Design review of a minibinder against a DUF4878 domain-containing protein

The target was a DUF4878 domain-containing protein from Mycobacteriales, possibly a single domain of it.

Target sequence: MRTITSTLAGAVAALALAACSSSDNTTAEGPQQQSAPVVTSSAPAPNSEAALRATLADYYRTVPQRGQWDKAYDYLSPRCQREVDADTLASGMAEAYGPGSGRDFSGEPEYLITMNGDSALVVSKSYDGKGTMKPEQWTFINGAWRLDGC

Starting binder sequence: MSLKEFIESLFGPPDSQENLEELMKLLLNQINNPKYTKEQIKYLKALKKKVKKIKDPEEKDEYQFKNLKKFLEAKSDEELEELIKKL

Computed backbone of the complex, before any changes:
């Protein structure tokens, strides 16, 4: 593990002036453990709505905002990947949405999500706020949320 | 669905009225499934009635989206009871 600072042992951790090896950088008051433990590192469950929202944000940023049309295929479920050719999808999306299309994907969509276990229906407000997209099925498969509405 | 239709569904121009009505119908099909509380069902039925009275398509879309968002974000039936009063 590359930690640039600390290393050092007994000190276990991170210090402060005076505070750590004295390990207790206690600066002032009580044991840090009680104050510090509110640091939660618990990530949301992989099939949670929060994880889906993170996937949707990554999908939108990666594909239309960055224009990486060839990455759209990787968000599809295995079923949809069997139905859709990756190169044809990428070139069709580039033709429909790429430079010269007049589209501006700089805005962020807003989502309505109805969760049902490992299944979700996602409706997004269009990126320009002028309408609402078709409900799209997303399914949690093999550890990831995948677009499954093909 | 054809590949062209699939591609257009991803980021193309929306048909908002049909899309939000489809979502409303999917939610209301749960009436025969006891997953939803009486207050959730009451909210969705009241929203459907209000949406049908709106003539302007853009106003209808914004109203429906906004109030479906409130439905999905509500944390309790008591909150839904208050939200119904504001529809």
């Amino acid at each position: 593990m590359r930690t640039i600072t600390s290393t050092l042992a007994g000190a276990v951790a991170a210090l402060a002036l005076a505070a750590c090896s004295s390990s207790d950088n206690t600066t002032a008051e009580g044991p840090q453990q009680q104050s510090a433990p509110v640091v939660t590192s618990s990530a949301p469950a992989p099939n949670s709505e929060a994880a889906l929202r993170a996937t949707l944000a990554d999908y939108y940023r990666t594909v239309p905002q960055r224009g990486q049309w060839d990455k759209a295929y990787d968000y599809l479920s295995p079923r949809c990947q069997r139905e859709v050719d990756a190169d044809t999808l990428a070139s069709g999306m580039a033709e429909a949405y790429g430079p010269g299309s007049g589209r501006d994907f700089s805005g962020e969509p807003e989502y309505l999500i109805t969760m049902n276990g490992d299944s979700a229906l996602v409706v997004s407000k269009s990126y320009d706020g002028k309408g609402t997209m078709k409900p799209e099925q997303w399914t949690f498969i093999n550890g990831a949320w995948r677009l499954d509405g093909c | 669905m054809s590949l062209k239709e699939f591609i257009e569904s991803l980021f193309g121009p929306p048909d908002s009225q049909e899309n939000l009505e489809e979502l409303m119908k999917l939610l209301l099909n749960q009436i025969n499934n006891p997953k939803y509380t009486k207050e959730q069902i009451k909210y969705l039925k009241a929203l459907k009635k209000k949406v049908k009275k709106i003539k302007d398509p853009e106003e209808k879309d914004e109203y429906q989206f906004k109030n479906l968002k409130k439905f999905l974000e509500a944390k309790s039936d008591e909150e839904l009871e208050e939200l119904i009063k504001k529809l």

All structures and binding outcomes described here were computed, and none was measured.

The first mutant changed binder proline 13 and leucine 20 to isoleucine, and binding was predicted to be poorer. Pro13 had only grazed target Arg103, and Ile13 found no stable partner, while Ile20 lay against target Thr132 as the leucine had. Binder Leu3, Phe6 and Ile7 each lost a hydrophobic contact. Removing the rigid loop proline may have unsettled their helix, though the two mutations were not separated. The starting design remained the parent sequence.

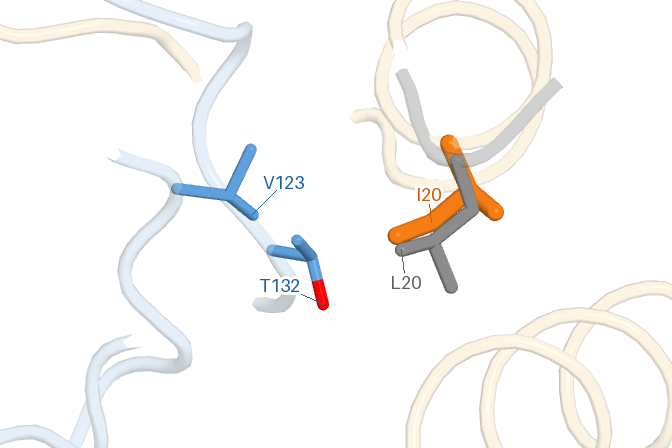
Binder leucine 20 to isoleucine near target Val123 and Thr132, with the old side chain gray, the new one orange and target residues blue. Each close-up shows one of several predicted models, with close polar atoms joined by dashes; only those that persist from model to model count as bonds in the text.

The binder was next changed by phenylalanine 11 to tryptophan, and predicted binding was enhanced. Phe11 had sat in a pocket of target Tyr59, Tyr60, Pro64, Met93, Tyr97 and Phe105. Trp11 traded Tyr60 for Val63 and kept the rest, along with backbone hydrogen bonds to target Tyr97 and Arg103. The larger ring probably filled this aromatic pocket more completely. This mutant became the parent sequence.

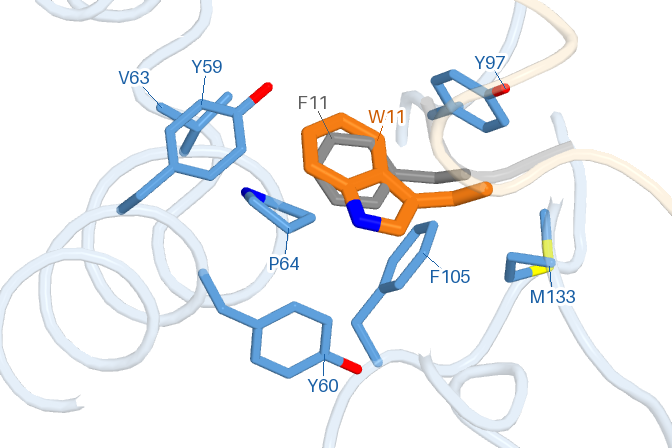
Binder phenylalanine 11 to tryptophan among target Tyr59, Tyr60, Val63, Pro64, Tyr97, Phe105 and Met133.

For asparagine 33 to aspartate, the modelled effect on binding was neutral. Binder Asn33, in a loop, had merely brushed target Asn116, and Asp33 made no lasting contact, so the new charge apparently had little to act on. The mutation was not kept.

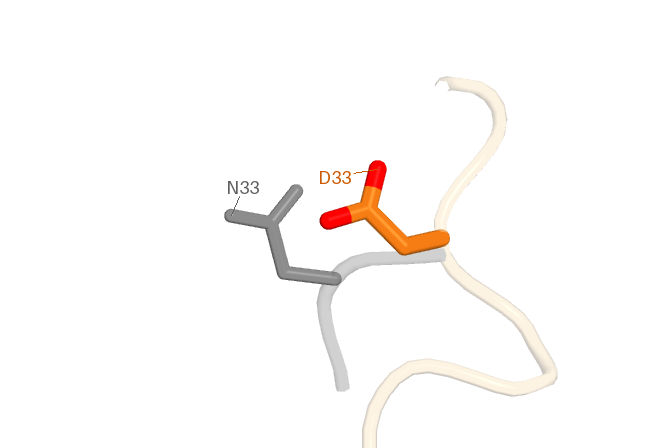
Binder asparagine 33 to aspartate, with the old binder overlaid on the new pose and no target residue near enough to draw.

With leucine 10 to glutamate and aspartate 61 to histidine, binding was expected to be better. Binder Leu10, in the first helix, had rested on target Met93. Glu10 instead hydrogen-bonded to target Tyr59, whose hydroxyl suits a carboxylate, although it also came near the like charge of target Glu136. In the binder's fourth helix, Asp61 had made only marginal contact with target Thr132 in this parent, whereas His61 hydrogen-bonded to it and lay against both it and Lys125. Either mutation could have supplied the gain, and both were carried forward.

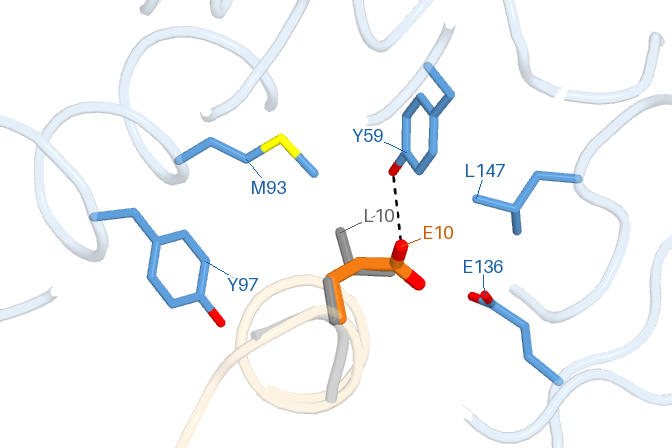
Binder leucine 10 to glutamate near target Tyr59, Met93, Tyr97, Glu136 and Leu147.

The parent sequence was then changed by tryptophan 11 to valine, and a severe impairment of binding was predicted. Val11 touched only target Ala96, giving up all of the tryptophan's pocket contacts and backbone hydrogen bonds. Binder Ile7 also lost its hold on target Met93 and its backbone bond to Tyr97. A short, branched side chain seemed unable to reach into the pocket and steady the neighboring helix. Trp11 was retained.

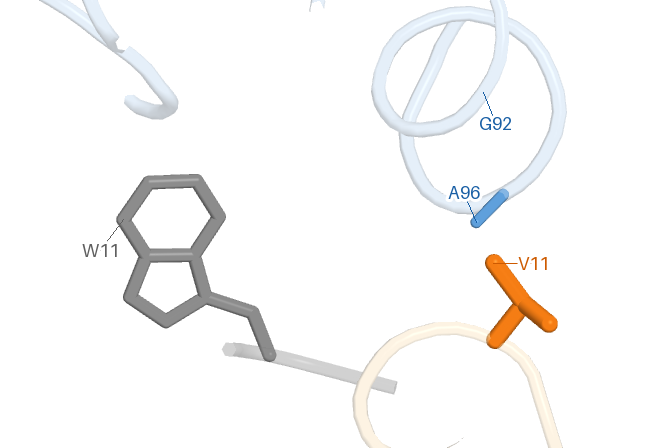
Binder tryptophan 11 to valine near target Gly92 and Ala96, with the old binder overlaid on the new pose.

For methionine 1 to histidine, phenylalanine 6 to leucine and leucine 23 to methionine together, the computed effect on binding was strongly unfavorable. His1 still met target Cys150, and Met23 added target Leu121 to the existing contacts with Leu112 and Val123. The clearest loss was at binder position 6, where the ring had covered target Leu76, Leu89, Leu147 and Cys150 but the leucine only skimmed the surface. That made the missing ring the likeliest cause, and the parent sequence stood.

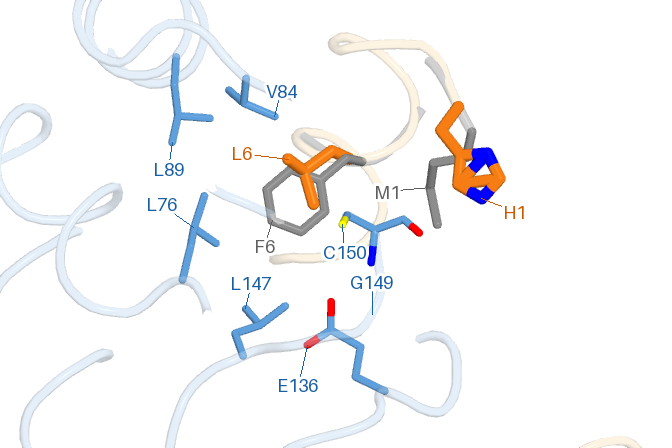
Binder phenylalanine 6 to leucine and methionine 1 to histidine near target Leu76, Val84, Leu89, Glu136, Leu147, Gly149 and Cys150.

When phenylalanine 6 to methionine was paired with leucine 72 to arginine, binding was predicted to be much poorer. Met6 reached target Val84 and Cys150 but left the three target leucines, again suggesting that this patch needed a broad ring. Arg72 abandoned target Leu112 for a salt bridge with Glu49 and a hydrogen bond to the Ile113 backbone, close to the repelling charge of target Arg53. The new polar contacts apparently did not repay the lost hydrophobic ones, and both mutations were dropped.

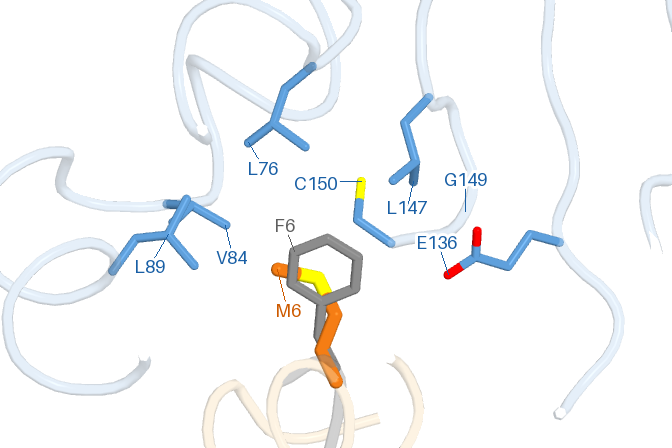
Binder phenylalanine 6 to methionine near target Leu76, Val84, Leu89, Glu136, Leu147, Gly149 and Cys150.

The binder's first loop was changed by tryptophan 11 to methionine and proline 14 to phenylalanine, and modelled binding was greatly impaired. Trp11 had filled the aromatic pocket, and Pro14 had lain against target Gly131, Thr132 and Met133. Neither replacement held a stable contact, and the binder shifted on the target. Losing both the anchoring ring and the proline's stiffness may have freed the loop. Neither mutation was kept.

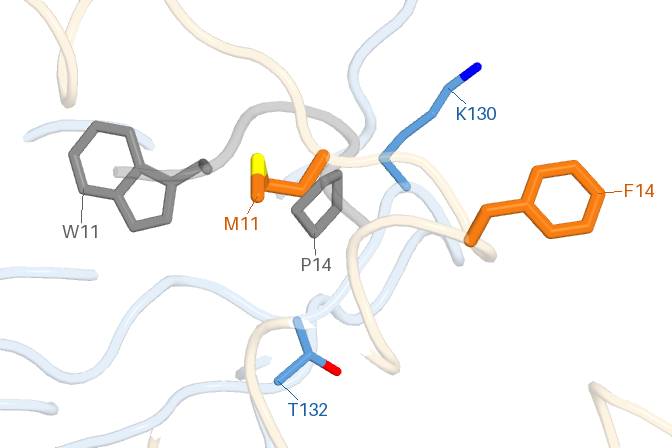
Binder tryptophan 11 to methionine and proline 14 to phenylalanine near target Lys130 and Thr132, with the old binder overlaid on the new pose.

For leucine 20 to phenylalanine, histidine 61 to aspartate and glutamine 64 to arginine, the predicted effect on binding was favorable. Phe20 gave up the leucine's contact with target Thr132, and binder position 64 had no stable target partner before or after. The restored Asp61 now formed a salt bridge with target Lys125, touched Gly131 and hydrogen-bonded to both the side chain and backbone of Thr132. Binder Glu22 also gained a salt bridge with target Lys134. Since Asp61 had been only loosely engaged in an earlier parent, the other mutations may have helped seat it. All three entered the parent sequence, and the return to aspartate hinted that Glu10 had been the useful half of the earlier pair.

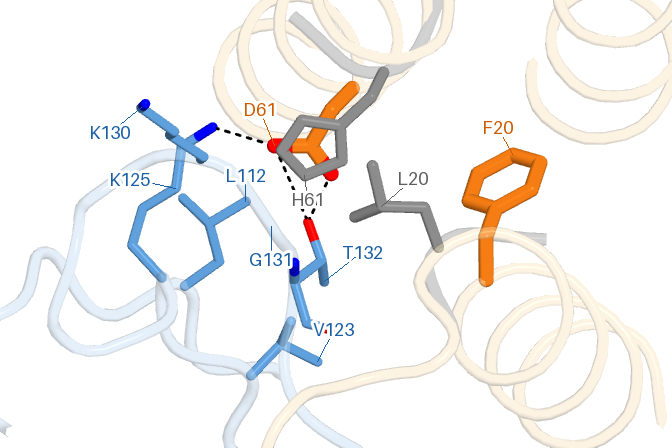
Binder histidine 61 to aspartate and leucine 20 to phenylalanine near target Leu112, Val123, Lys125, Lys130, Gly131 and Thr132.

With glutamate 10 to leucine, aspartate 61 to glutamate and leucine 72 to methionine, binding was expected to be far poorer. Leu10 could not hydrogen-bond to target Tyr59. Glu61 kept the negative charge but lost the bonds to target Lys125 and Thr132, suggesting that side-chain length mattered too. Met72 made only glancing contacts where the leucine had rested on target Leu112 and Thr114. With all three sites loosened, no single cause could be assigned, and the mutant was set aside.

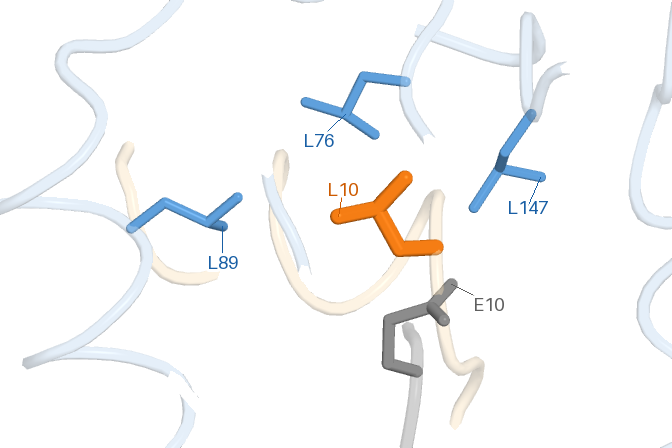
Binder glutamate 10 to leucine near target Leu76, Leu89 and Leu147, with the old binder overlaid on the new pose.

The parent sequence was changed by leucine 3 to valine, glutamate 62 to aspartate and phenylalanine 65 to leucine, and predicted binding fell sharply. Binder Leu3 had covered target Val84, Thr88 and Leu89, Phe65 had spanned target Glu110, Leu112, Ser124 and Lys125, and Glu62 had been peripheral. The mutant could not be placed reliably, so its contacts were unknown. Shrinking hydrophobic side chains on two separate helices was a plausible cause, and none of the mutations was kept.

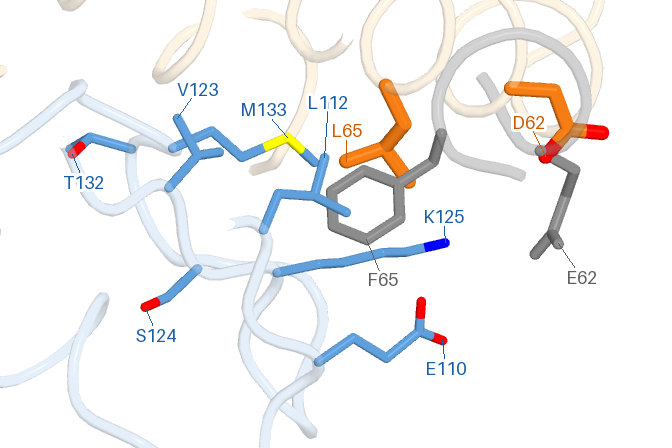
Binder phenylalanine 65 to leucine and glutamate 62 to aspartate near target Glu110, Leu112, Val123, Ser124, Lys125, Thr132 and Met133.

For leucine 3 to histidine, glutamate 8 to valine and glutamate 58 to alanine, the modelled effect on binding was highly unfavorable. His3 kept target Thr88 but lost Val84 and Leu89, as might be expected of a polar ring on a greasy patch. Val8 preserved the backbone hydrogen bond to target Tyr97, and Ala58 lost only a faint touch on target Lys130. The contacts pointed to position 3, although valine may also have weakened the first helix. The parent sequence was unchanged.

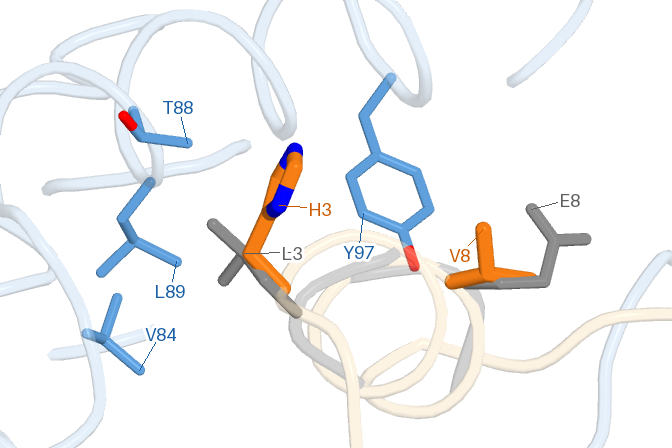
Binder leucine 3 to histidine and glutamate 8 to valine near target Val84, Thr88, Leu89 and Tyr97.

When glutamate 10 to alanine, glutamate 58 to aspartate and lysine 69 to asparagine were combined, binding was predicted to be poorer. Ala10 lost the hydrogen bond to target Tyr59, and Asn69 stayed against target Leu112 but lost the salt bridge to Glu110. Asp58 made no stable contact at an already marginal site. The two missing polar links probably accounted for the decline, and the mutations were discarded.

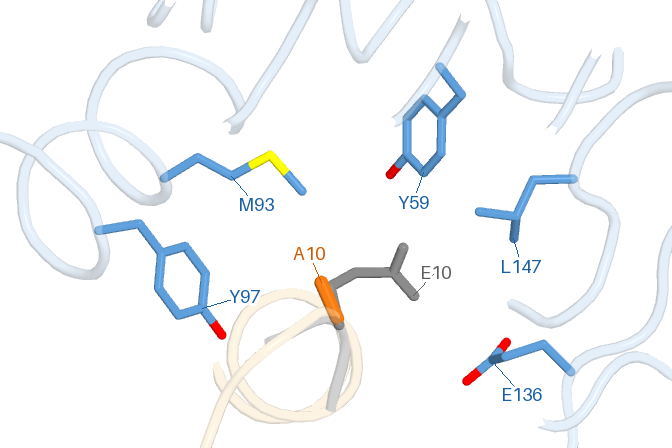
Binder glutamate 10 to alanine near target Tyr59, Met93, Tyr97, Glu136 and Leu147.

The binder was changed by isoleucine 7 to alanine and leucine 72 to phenylalanine, and computed binding was impaired. Ala7 retained target Gly92, Met93 and the backbone bond to Tyr97, but was too short to lie against Leu89 or the Tyr97 ring. Phe72 kept the leucine's partners, target Leu112 and Thr114, although binder Leu27 lost contact with Thr114. The gap at position 7 was the more evident explanation, and the parent sequence was retained.

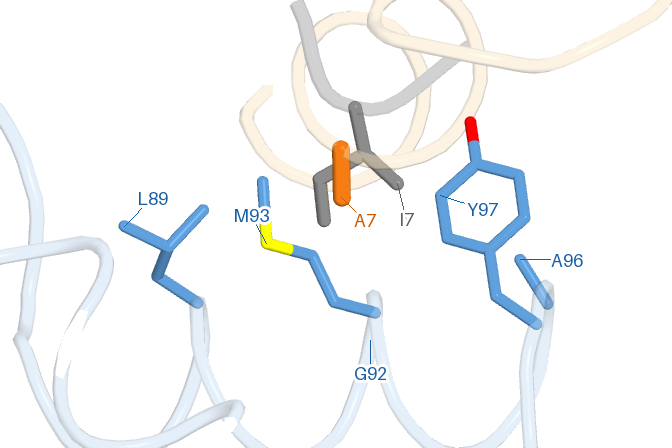
Binder isoleucine 7 to alanine near target Leu89, Gly92, Met93, Ala96 and Tyr97.

For leucine 3 to phenylalanine with aspartate 61 to lysine, the expected effect on binding was strongly unfavorable. Phe3 met the same target residues as the leucine. Lys61 exchanged all of the aspartate's interactions for a hydrogen bond to the backbone of target Gly129, and binder Pro14 lost target Ser126 and Gly131. A positive charge facing target Lys125 was the likelier cause, though a cost from Phe3 was not excluded. Both were dropped.

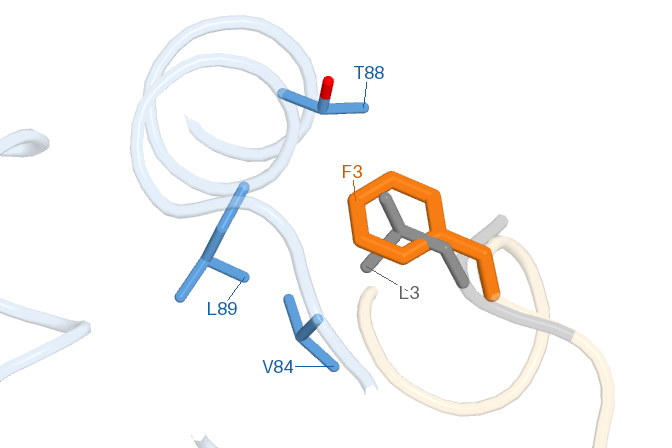
Binder leucine 3 to phenylalanine near target Val84, Thr88 and Leu89.

With methionine 1 to valine and aspartate 61 to asparagine, binding was predicted to be much poorer. Val1 kept target Cys150 but lost Lys134. Asn61, nearly the shape of aspartate but uncharged, held no stable contact, and binder Pro14 again lost target Ser126 and Gly131. The salt bridge to target Lys125 may therefore have been helping to position this region of the parent sequence, which stayed as it was.

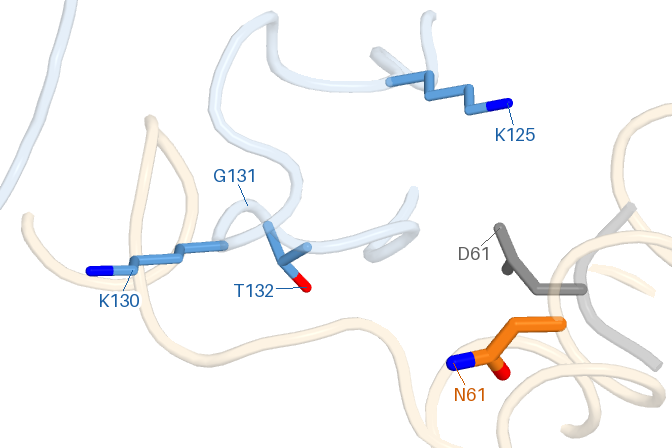
Binder aspartate 61 to asparagine near target Lys125, Lys130, Gly131 and Thr132.

The best design overall carried leucine 10 to glutamate, phenylalanine 11 to tryptophan, leucine 20 to phenylalanine and glutamine 64 to arginine. It was predicted to bind far better than the starting design, with a confidently modelled interface.

Final binder sequence: MSLKEFIESEWGPPDSQENFEELMKLLLNQINNPKYTKEQIKYLKALKKKVKKIKDPEEKDEYRFKNLKKFLEAKSDEELEELIKKL

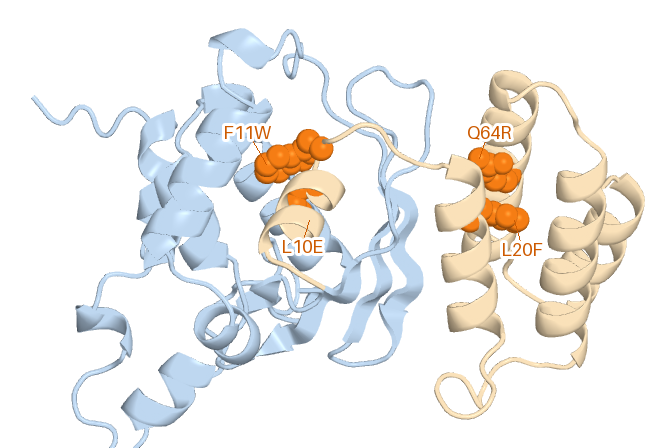
The whole final complex, with the target pale blue, the binder pale orange and side chains that differ from the start as orange spheres.

Above all, the predictions favored a large aromatic at binder position 11, with tryptophan best among those tried, in the pocket around target Tyr59, Met93, Tyr97 and Phe105. Mutants with several changes gave less direct support for Leu3, Phe6 and Ile7 on the adjoining hydrophobic surface, Pro14 against target Gly131 to Met133, and Phe65 and Leu72 over target Leu112. The favored polar pairs were binder Glu10 with target Tyr59, binder Asp61 with target Lys125 and Thr132, and binder Lys69 with target Glu110. Phe20 and Arg64 had no stable target contacts, so their value remained uncertain. The predictions argued against smaller or polar side chains at the hydrophobic anchors, and against glutamate, asparagine or lysine at binder position 61.